# Fitting a nanobody to a Mesorhizobium Orf172 domain, change by change

The target is the Bacteriophage T5 Orf172 DNA-binding domain-containing protein from unclassified Mesorhizobium.

Target sequence: MTIIRKHGPRPVREDPGFVYVMTAEHGGVKIGMSTDPTRRCKAVNRNKAIKAVVVFQRHFADHDDAERLTHIALAKWRLSGEWYSCPVEAAVAAVEALPA

Starting nanobody, the binder, numbered sequentially: QVQLQESGGGSVQAGGSLKLSCAASGRTSGINSMGWFRQAPGQDREFVATIQREGYTYYADSVKGRFTISRDNAKNTGYLQMNSLKPEDTAVYYCAASRRYIVALAKYFDYWGQGTQVTVSS

No binding was measured for anything described here: the structures and the outcomes alike are computed predictions.

## Step 1: leucine 105 to phenylalanine

Changing leucine 105 to phenylalanine in the binder is expected to lower affinity for the target by a large margin, so the starting design remains the current lead. Leu105 sits in CDR3, where it packs against the target's Val53 and Val55. The model gives no dependable placement for Phe105, so its new contacts cannot be read. One plausible reason is size: the bulky aromatic ring may not fit where leucine does.

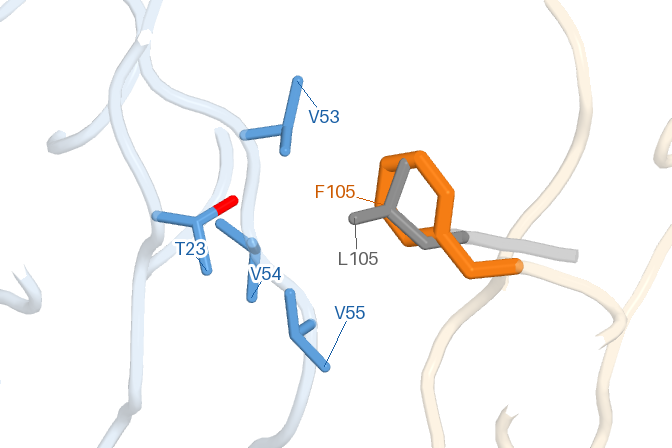
The change of binder Leu105 (gray) to Phe105 (orange), with target residues Thr23, Val53, Val54 and Val55 in blue. These views use one predicted model apiece and draw its polar contacts as dashes; the text counts only contacts that most of the models share.

## Step 2: tyrosine 101 to asparagine

The complex formed by the target and the binder bearing tyrosine 101 to asparagine is likely no different in strength from the current lead, which stays in place. In CDR3, Tyr101 packs on the target's Phe56 and Arg58, and its backbone pairs with the backbone of Gln57. Asn101 gives up the Arg58 contact but keeps the other two. The surviving backbone hydrogen bond, which does not depend on the side chain, may be why the loss is tolerated.

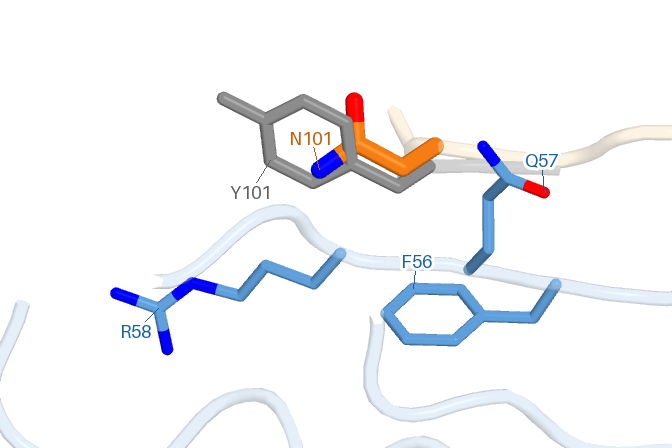
Binder Tyr101 to Asn101, shown with target residues Phe56, Gln57 and Arg58.

## Step 3: arginine 100 to lysine

The interface with the target after arginine 100 to lysine is plausibly less stable, and the lead is unchanged. Arg100, in CDR3, packs on the target's Val92 and forms a salt bridge with Glu96. Lysine carries the same positive charge, yet its position is not predicted reliably. Charge alone therefore does not seem to be enough here; the contacts do not show what else is missing.

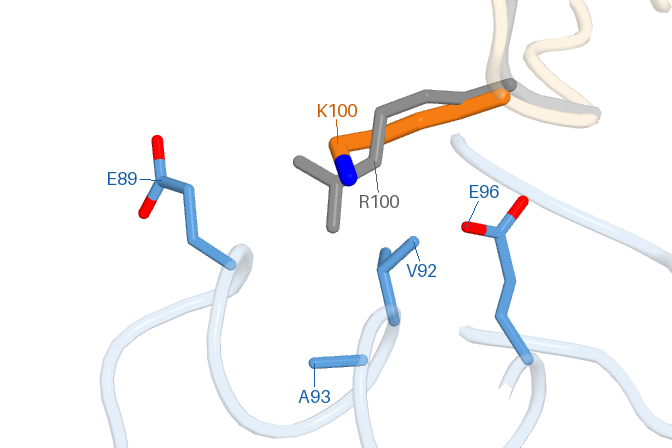
Binder Arg100 to Lys100, shown with target residues Glu89, Val92, Ala93 and Glu96.

## Step 4: arginine 100 to tyrosine

Following arginine 100 to tyrosine, binding to the target is predicted to be greatly reduced, so the change is not carried forward. The same Val92 packing and Glu96 salt bridge are at stake. Tyrosine has no positive charge to offer Glu96, and the model cannot settle where its ring goes. Losing the charge while keeping a large side chain is a likely part of the problem.

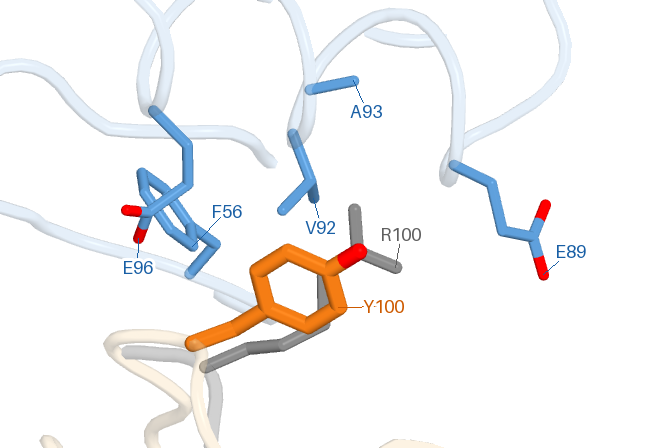
Binder Arg100 to Tyr100, shown with target residues Phe56, Glu89, Val92, Ala93 and Glu96.

## Step 5: tyrosine 108 to arginine

With tyrosine 108 to arginine in place, the target is predicted to be engaged much worse than by the current lead, which stands. Tyr108 lies late in CDR3 and packs on two greasy target residues, Val55 and Val88. No trustworthy position emerges for Arg108. A charged side chain is probably a poor substitute for an aromatic one beside two valines.

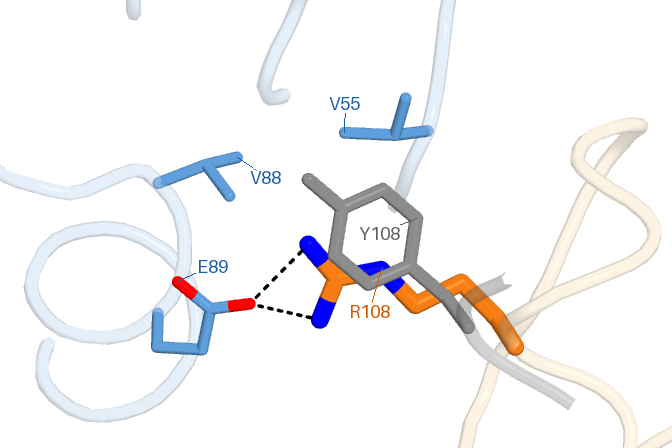
Binder Tyr108 to Arg108, shown with target residues Val55, Val88 and Glu89.

## Step 6: leucine 105 to tyrosine

With leucine 105 to tyrosine, the binder appears to bind the target far less tightly, by prediction, and the lead does not move. The residue being replaced packs on the target's Val53 and Val55, while the pose of Tyr105 is too uncertain to interpret. As with phenylalanine at this position, a large ring is probably too big for the space that leucine fills.

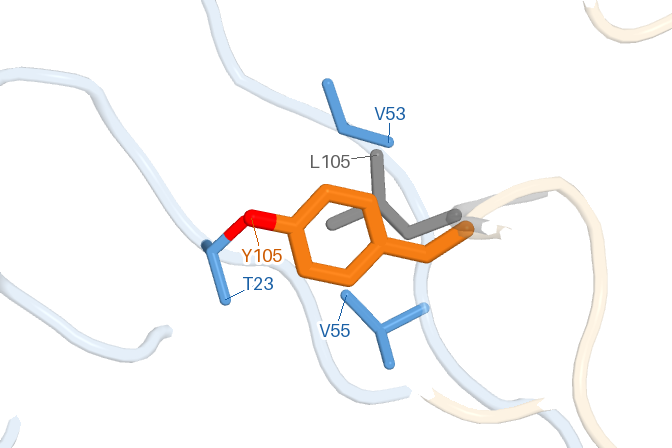
Binder Leu105 to Tyr105, shown with target residues Thr23, Val53 and Val55.

## Step 7: tyrosine 58 to leucine

Changing tyrosine 58 to leucine in the binder is expected to lower affinity for the target, and the lead is kept. Tyr58, in CDR2, packs on the target's Thr38, Val54 and Gln57. Leu58 holds on to Thr38 only, and the binder's Leu105 also loses its packing on Val53. The smaller side chain likely covers less of the target than the broad tyrosine ring.

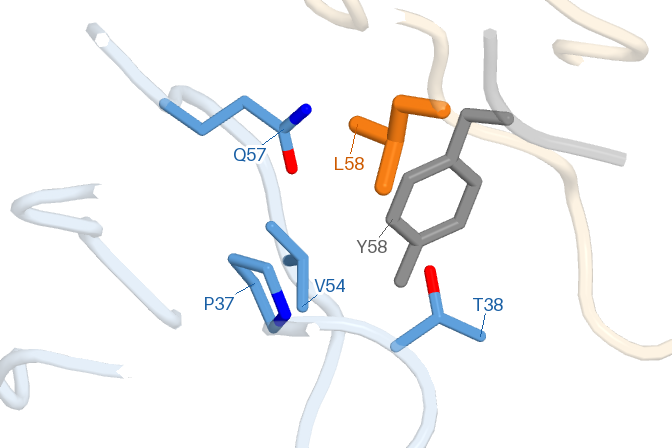
Binder Tyr58 to Leu58, shown with target residues Pro37, Thr38, Val54 and Gln57.

## Step 8: isoleucine 102 to lysine

The complex formed by the target and the binder bearing isoleucine 102 to lysine is likely much looser than with the current lead, which is retained. Ile102, in CDR3, makes only slight contact with the target's Val55 and Phe56. Lys102 cannot be placed with confidence. Even at this lightly used position, a charge next to hydrophobic residues is probably unwelcome.

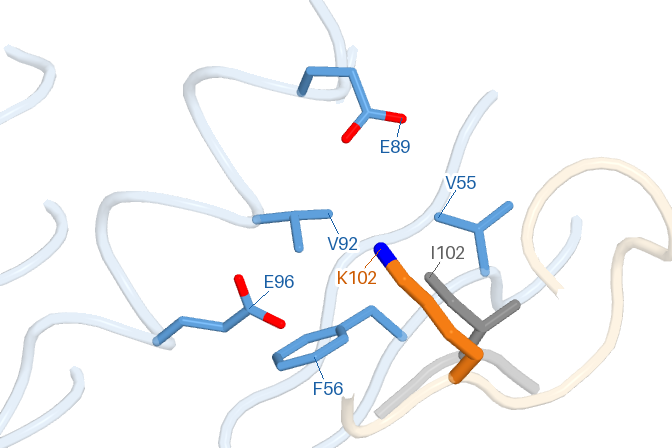
Binder Ile102 to Lys102, shown with target residues Val55, Phe56, Glu89, Val92 and Glu96.

## Step 9: tyrosine 108 to asparagine

The interface with the target after tyrosine 108 to asparagine is plausibly far less stable, so the lead again stays as it was. The tyrosine's packing on the target's Val55 and Val88 is what is put at risk, and the model offers no clear view of Asn108. A small polar side chain likely cannot replace the hydrophobic surface of the ring.

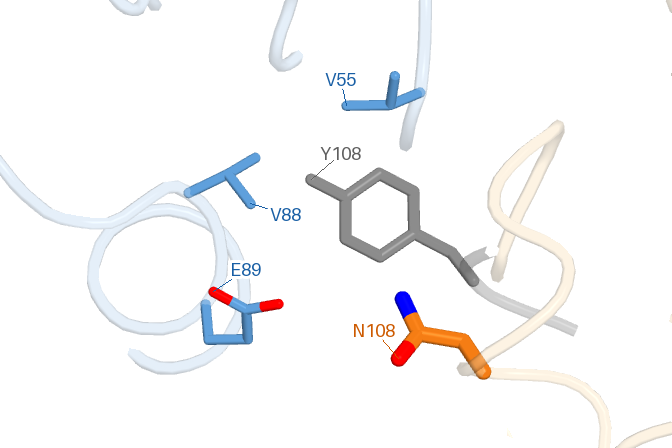
Binder Tyr108 to Asn108, shown with target residues Val55, Val88 and Glu89.

## Step 10: tyrosine 56 to valine

Following tyrosine 56 to valine, binding to the target is predicted to be strongly reduced, and the change is dropped. Tyr56, in CDR2, packs on the target's Phe18 and His59 and also hydrogen-bonds to His59. The placement of Val56 is unclear, but valine has no polar group in its side chain with which to make that bond, and it is much smaller. Both shortcomings may contribute.

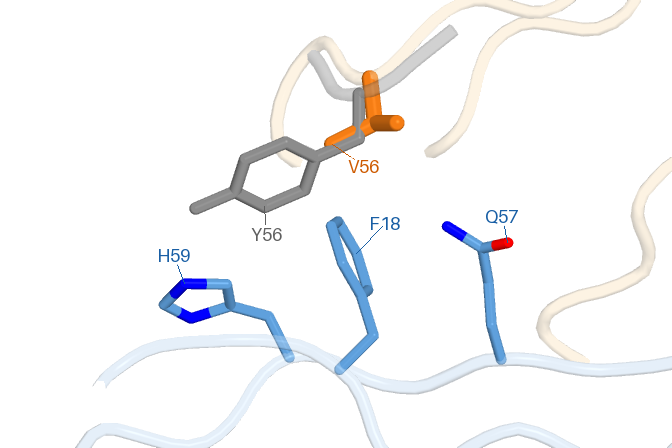
Binder Tyr56 to Val56, shown with target residues Phe18, Gln57 and His59.

## Step 11: arginine 100 to serine

With arginine 100 to serine in place, the target is predicted to be engaged far better than by the current lead, and this design becomes the new lead. The result is striking because the salt bridge with the target's Glu96 disappears, leaving Ser100 only lightly touching Val92 and Glu96. Its neighbors gain instead: the backbone of the binder's Tyr101 hydrogen-bonds to Glu96, and Ile102 now packs on Phe56. A small side chain may leave the loop room to make these contacts.

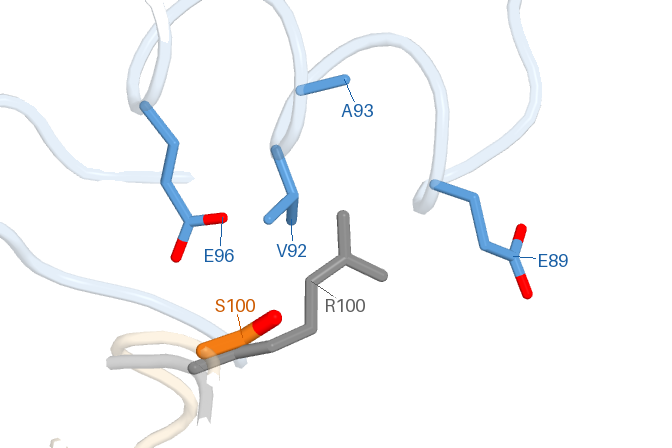
Binder Arg100 to Ser100, shown with target residues Glu89, Val92, Ala93 and Glu96.

## Step 12: tyrosine 56 to isoleucine

With tyrosine 56 to isoleucine, the binder appears to bind the target far less tightly, by prediction, so the serine 100 design remains the lead. Ile56 still packs on the target's Phe18, but both the packing on His59 and the hydrogen bond to it are gone. Hydrophobic contact with Phe18 alone is apparently not enough; the missing polar group is a likely reason.

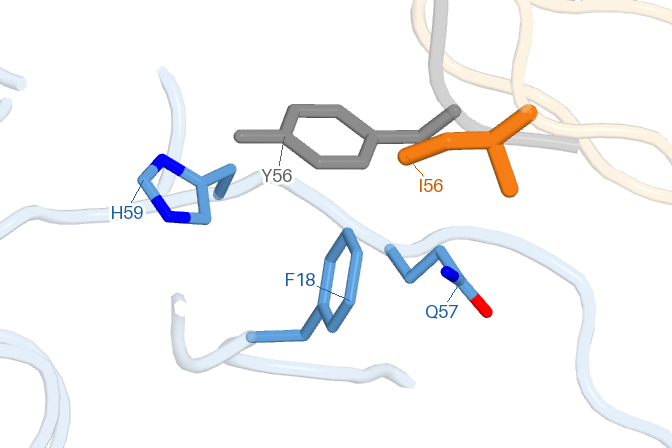
Binder Tyr56 to Ile56, shown with target residues Phe18, Gln57 and His59.

## Step 13: tyrosine 108 to asparagine, with serine 100 present

Changing tyrosine 108 to asparagine in the current lead is expected to lower affinity for the target by a large margin, and the lead holds. This time the new residue can be seen: Asn108 grazes the target's Val55 and no longer reaches Val88. That fits the idea that this spot needs a large hydrophobic surface, whichever residue is at position 100.

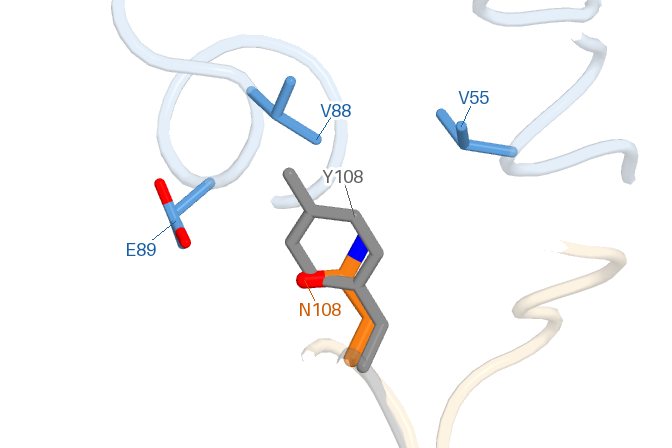
Binder Tyr108 to Asn108 in the serine 100 design, shown with target residues Val55, Val88 and Glu89.

## Step 14: alanine 104 to serine

The complex formed by the target and the binder bearing alanine 104 to serine is likely tighter than with the current lead, so this change is carried forward alongside serine 100. Ala104, in CDR3, has only slight side-chain contact with the target's Val54 and Val55. The side chain of Ser104 hydrogen-bonds to the backbone of Val54. Adding one small polar group where there is space for it plausibly accounts for the gain.

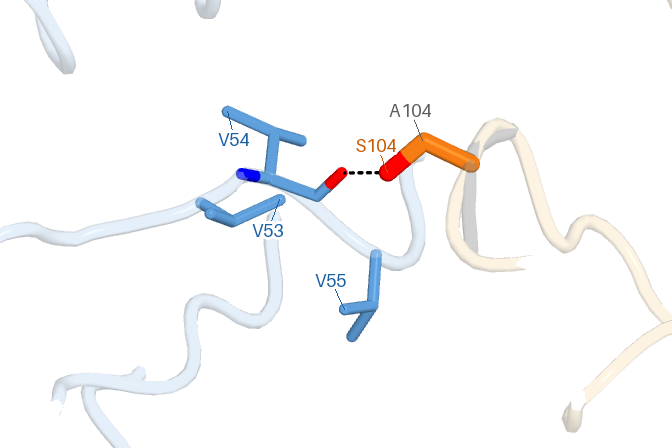
Binder Ala104 to Ser104, shown with target residues Val53, Val54 and Val55.

## Step 15: isoleucine 102 to tyrosine

The interface with the target after isoleucine 102 to tyrosine is plausibly about as stable as before, and the lead is not replaced. Tyr102 keeps the packing on the target's Phe56 and adds Val92, but the backbone hydrogen bond from the binder's Tyr101 to Glu96 is lost. The gain and the loss may roughly cancel.

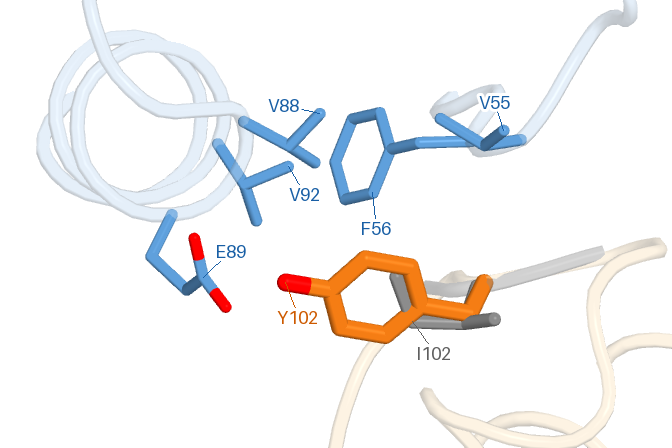
Binder Ile102 to Tyr102, shown with target residues Val55, Phe56, Val88, Glu89 and Val92.

## Step 16: tyrosine 56 to leucine

Following tyrosine 56 to leucine, binding to the target is predicted to be greatly reduced, leaving the lead as it was. Leu56 packs on the target's Phe18 but loses His59 entirely. Nearby, the binder's Tyr58 trades its packing on Thr38 and Val54 for packing on, and a hydrogen bond to, Gln57. As with isoleucine, a greasy side chain likely cannot stand in for tyrosine's polar group.

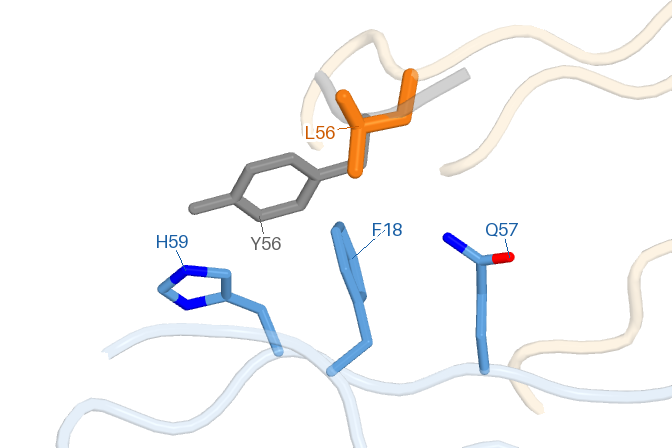
Binder Tyr56 to Leu56, shown with target residues Phe18, Gln57 and His59.

## Step 17: serine 104 to arginine

With serine 104 to arginine in place, the target is predicted to be engaged much worse than by the current lead, which keeps its serine. Arg104 packs on the target's Val53 but loses the side-chain hydrogen bond to the backbone of Val54. The binder's Tyr58 again leaves Thr38 and Val54 for Gln57. A long, charged side chain is probably too large for a place that suits serine.

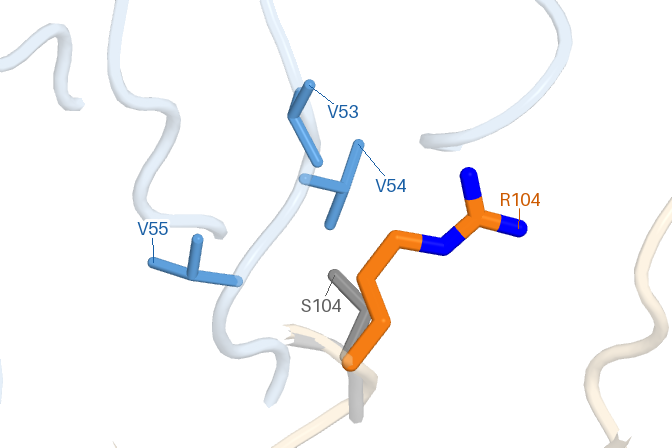
Binder Ser104 to Arg104, shown with target residues Val53, Val54 and Val55.

## Step 18: tyrosine 101 to aspartate

With tyrosine 101 to aspartate, the binder appears to bind the target less tightly, by prediction, and the lead is unchanged. Asp101 keeps its packing on the target's Phe56 and the backbone pairing with Gln57, but loses Arg58 and the backbone hydrogen bond to Glu96. Bringing a negative charge near the acidic Glu96 is a plausible reason.

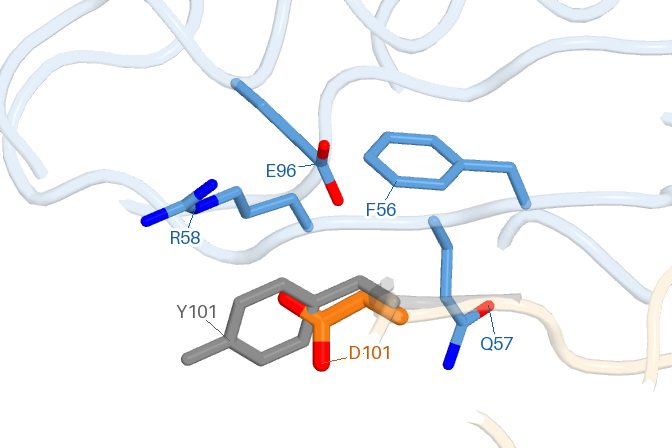
Binder Tyr101 to Asp101, shown with target residues Phe56, Gln57, Arg58 and Glu96.

## Step 19: leucine 105 to methionine

Changing leucine 105 to methionine in the binder is expected to leave affinity for the target about the same, so the lead is kept. Met105 packs on the target's Val53 and Val55 just as leucine does. Both side chains are flexible, hydrophobic and free of rings, which likely explains why they are interchangeable here.

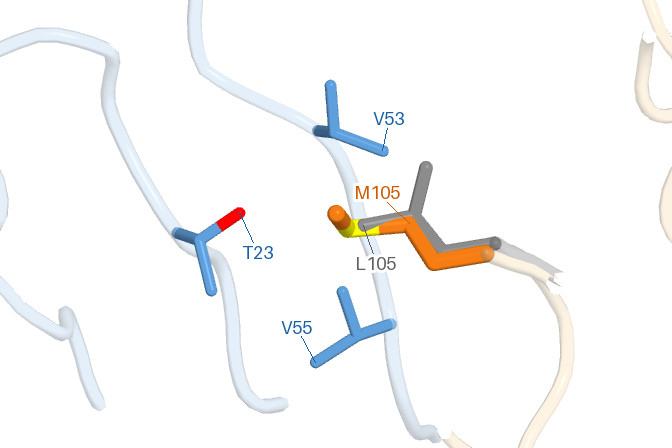
Binder Leu105 to Met105, shown with target residues Thr23, Val53 and Val55.

## The overall best design

The best design carries two changes, arginine 100 to serine and alanine 104 to serine, and is predicted to bind far better than the starting nanobody. In its modelled complex, Ser100 also hydrogen-bonds to the target's Glu96.

Final binder sequence: QVQLQESGGGSVQAGGSLKLSCAASGRTSGINSMGWFRQAPGQDREFVATIQREGYTYYADSVKGRFTISRDNAKNTGYLQMNSLKPEDTAVYYCAASRSYIVSLAKYFDYWGQGTQVTVSS

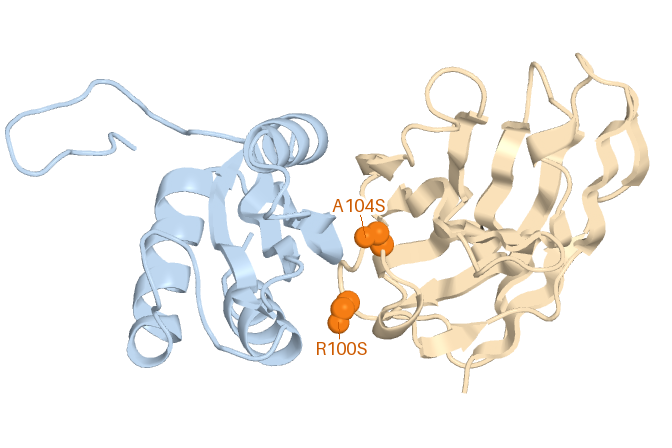
The whole final complex, with the target in pale blue, the binder in pale orange, and the changed residues Ser100 and Ser104 as orange spheres.

## What this target wants from a binder

The predictions favor a binder that lays CDR3 along the target's strand from Val53 to Arg58, with CDR2 supporting it from the side.

Position 56 favors tyrosine, which both packs on Phe18 and hydrogen-bonds to His59; valine, isoleucine and leucine all fare far worse. Position 58 also favors tyrosine over leucine, the only alternative tried. Position 108 calls for a broad hydrophobic surface against Val55 and Val88, so arginine and asparagine are best avoided.

Position 105 suits a flexible hydrophobic side chain, leucine or methionine, and not a ring. Position 102 accepts isoleucine or tyrosine but not lysine. Position 101 is more forgiving: asparagine looks harmless in the starting design, while aspartate costs affinity in the later one. Since the backgrounds differ, that comparison is only suggestive.

Positions 100 and 104 favor small and polar. Serine at 100 is predicted to beat arginine, even at the cost of a salt bridge, while lysine and tyrosine fall short of arginine. Serine at 104 adds a hydrogen bond that alanine cannot make, and arginine there is strongly disfavored. The broader lesson is that a visible salt bridge is not always worth keeping: a smaller residue that lets its neighbors make better contacts may be predicted to serve the binder more.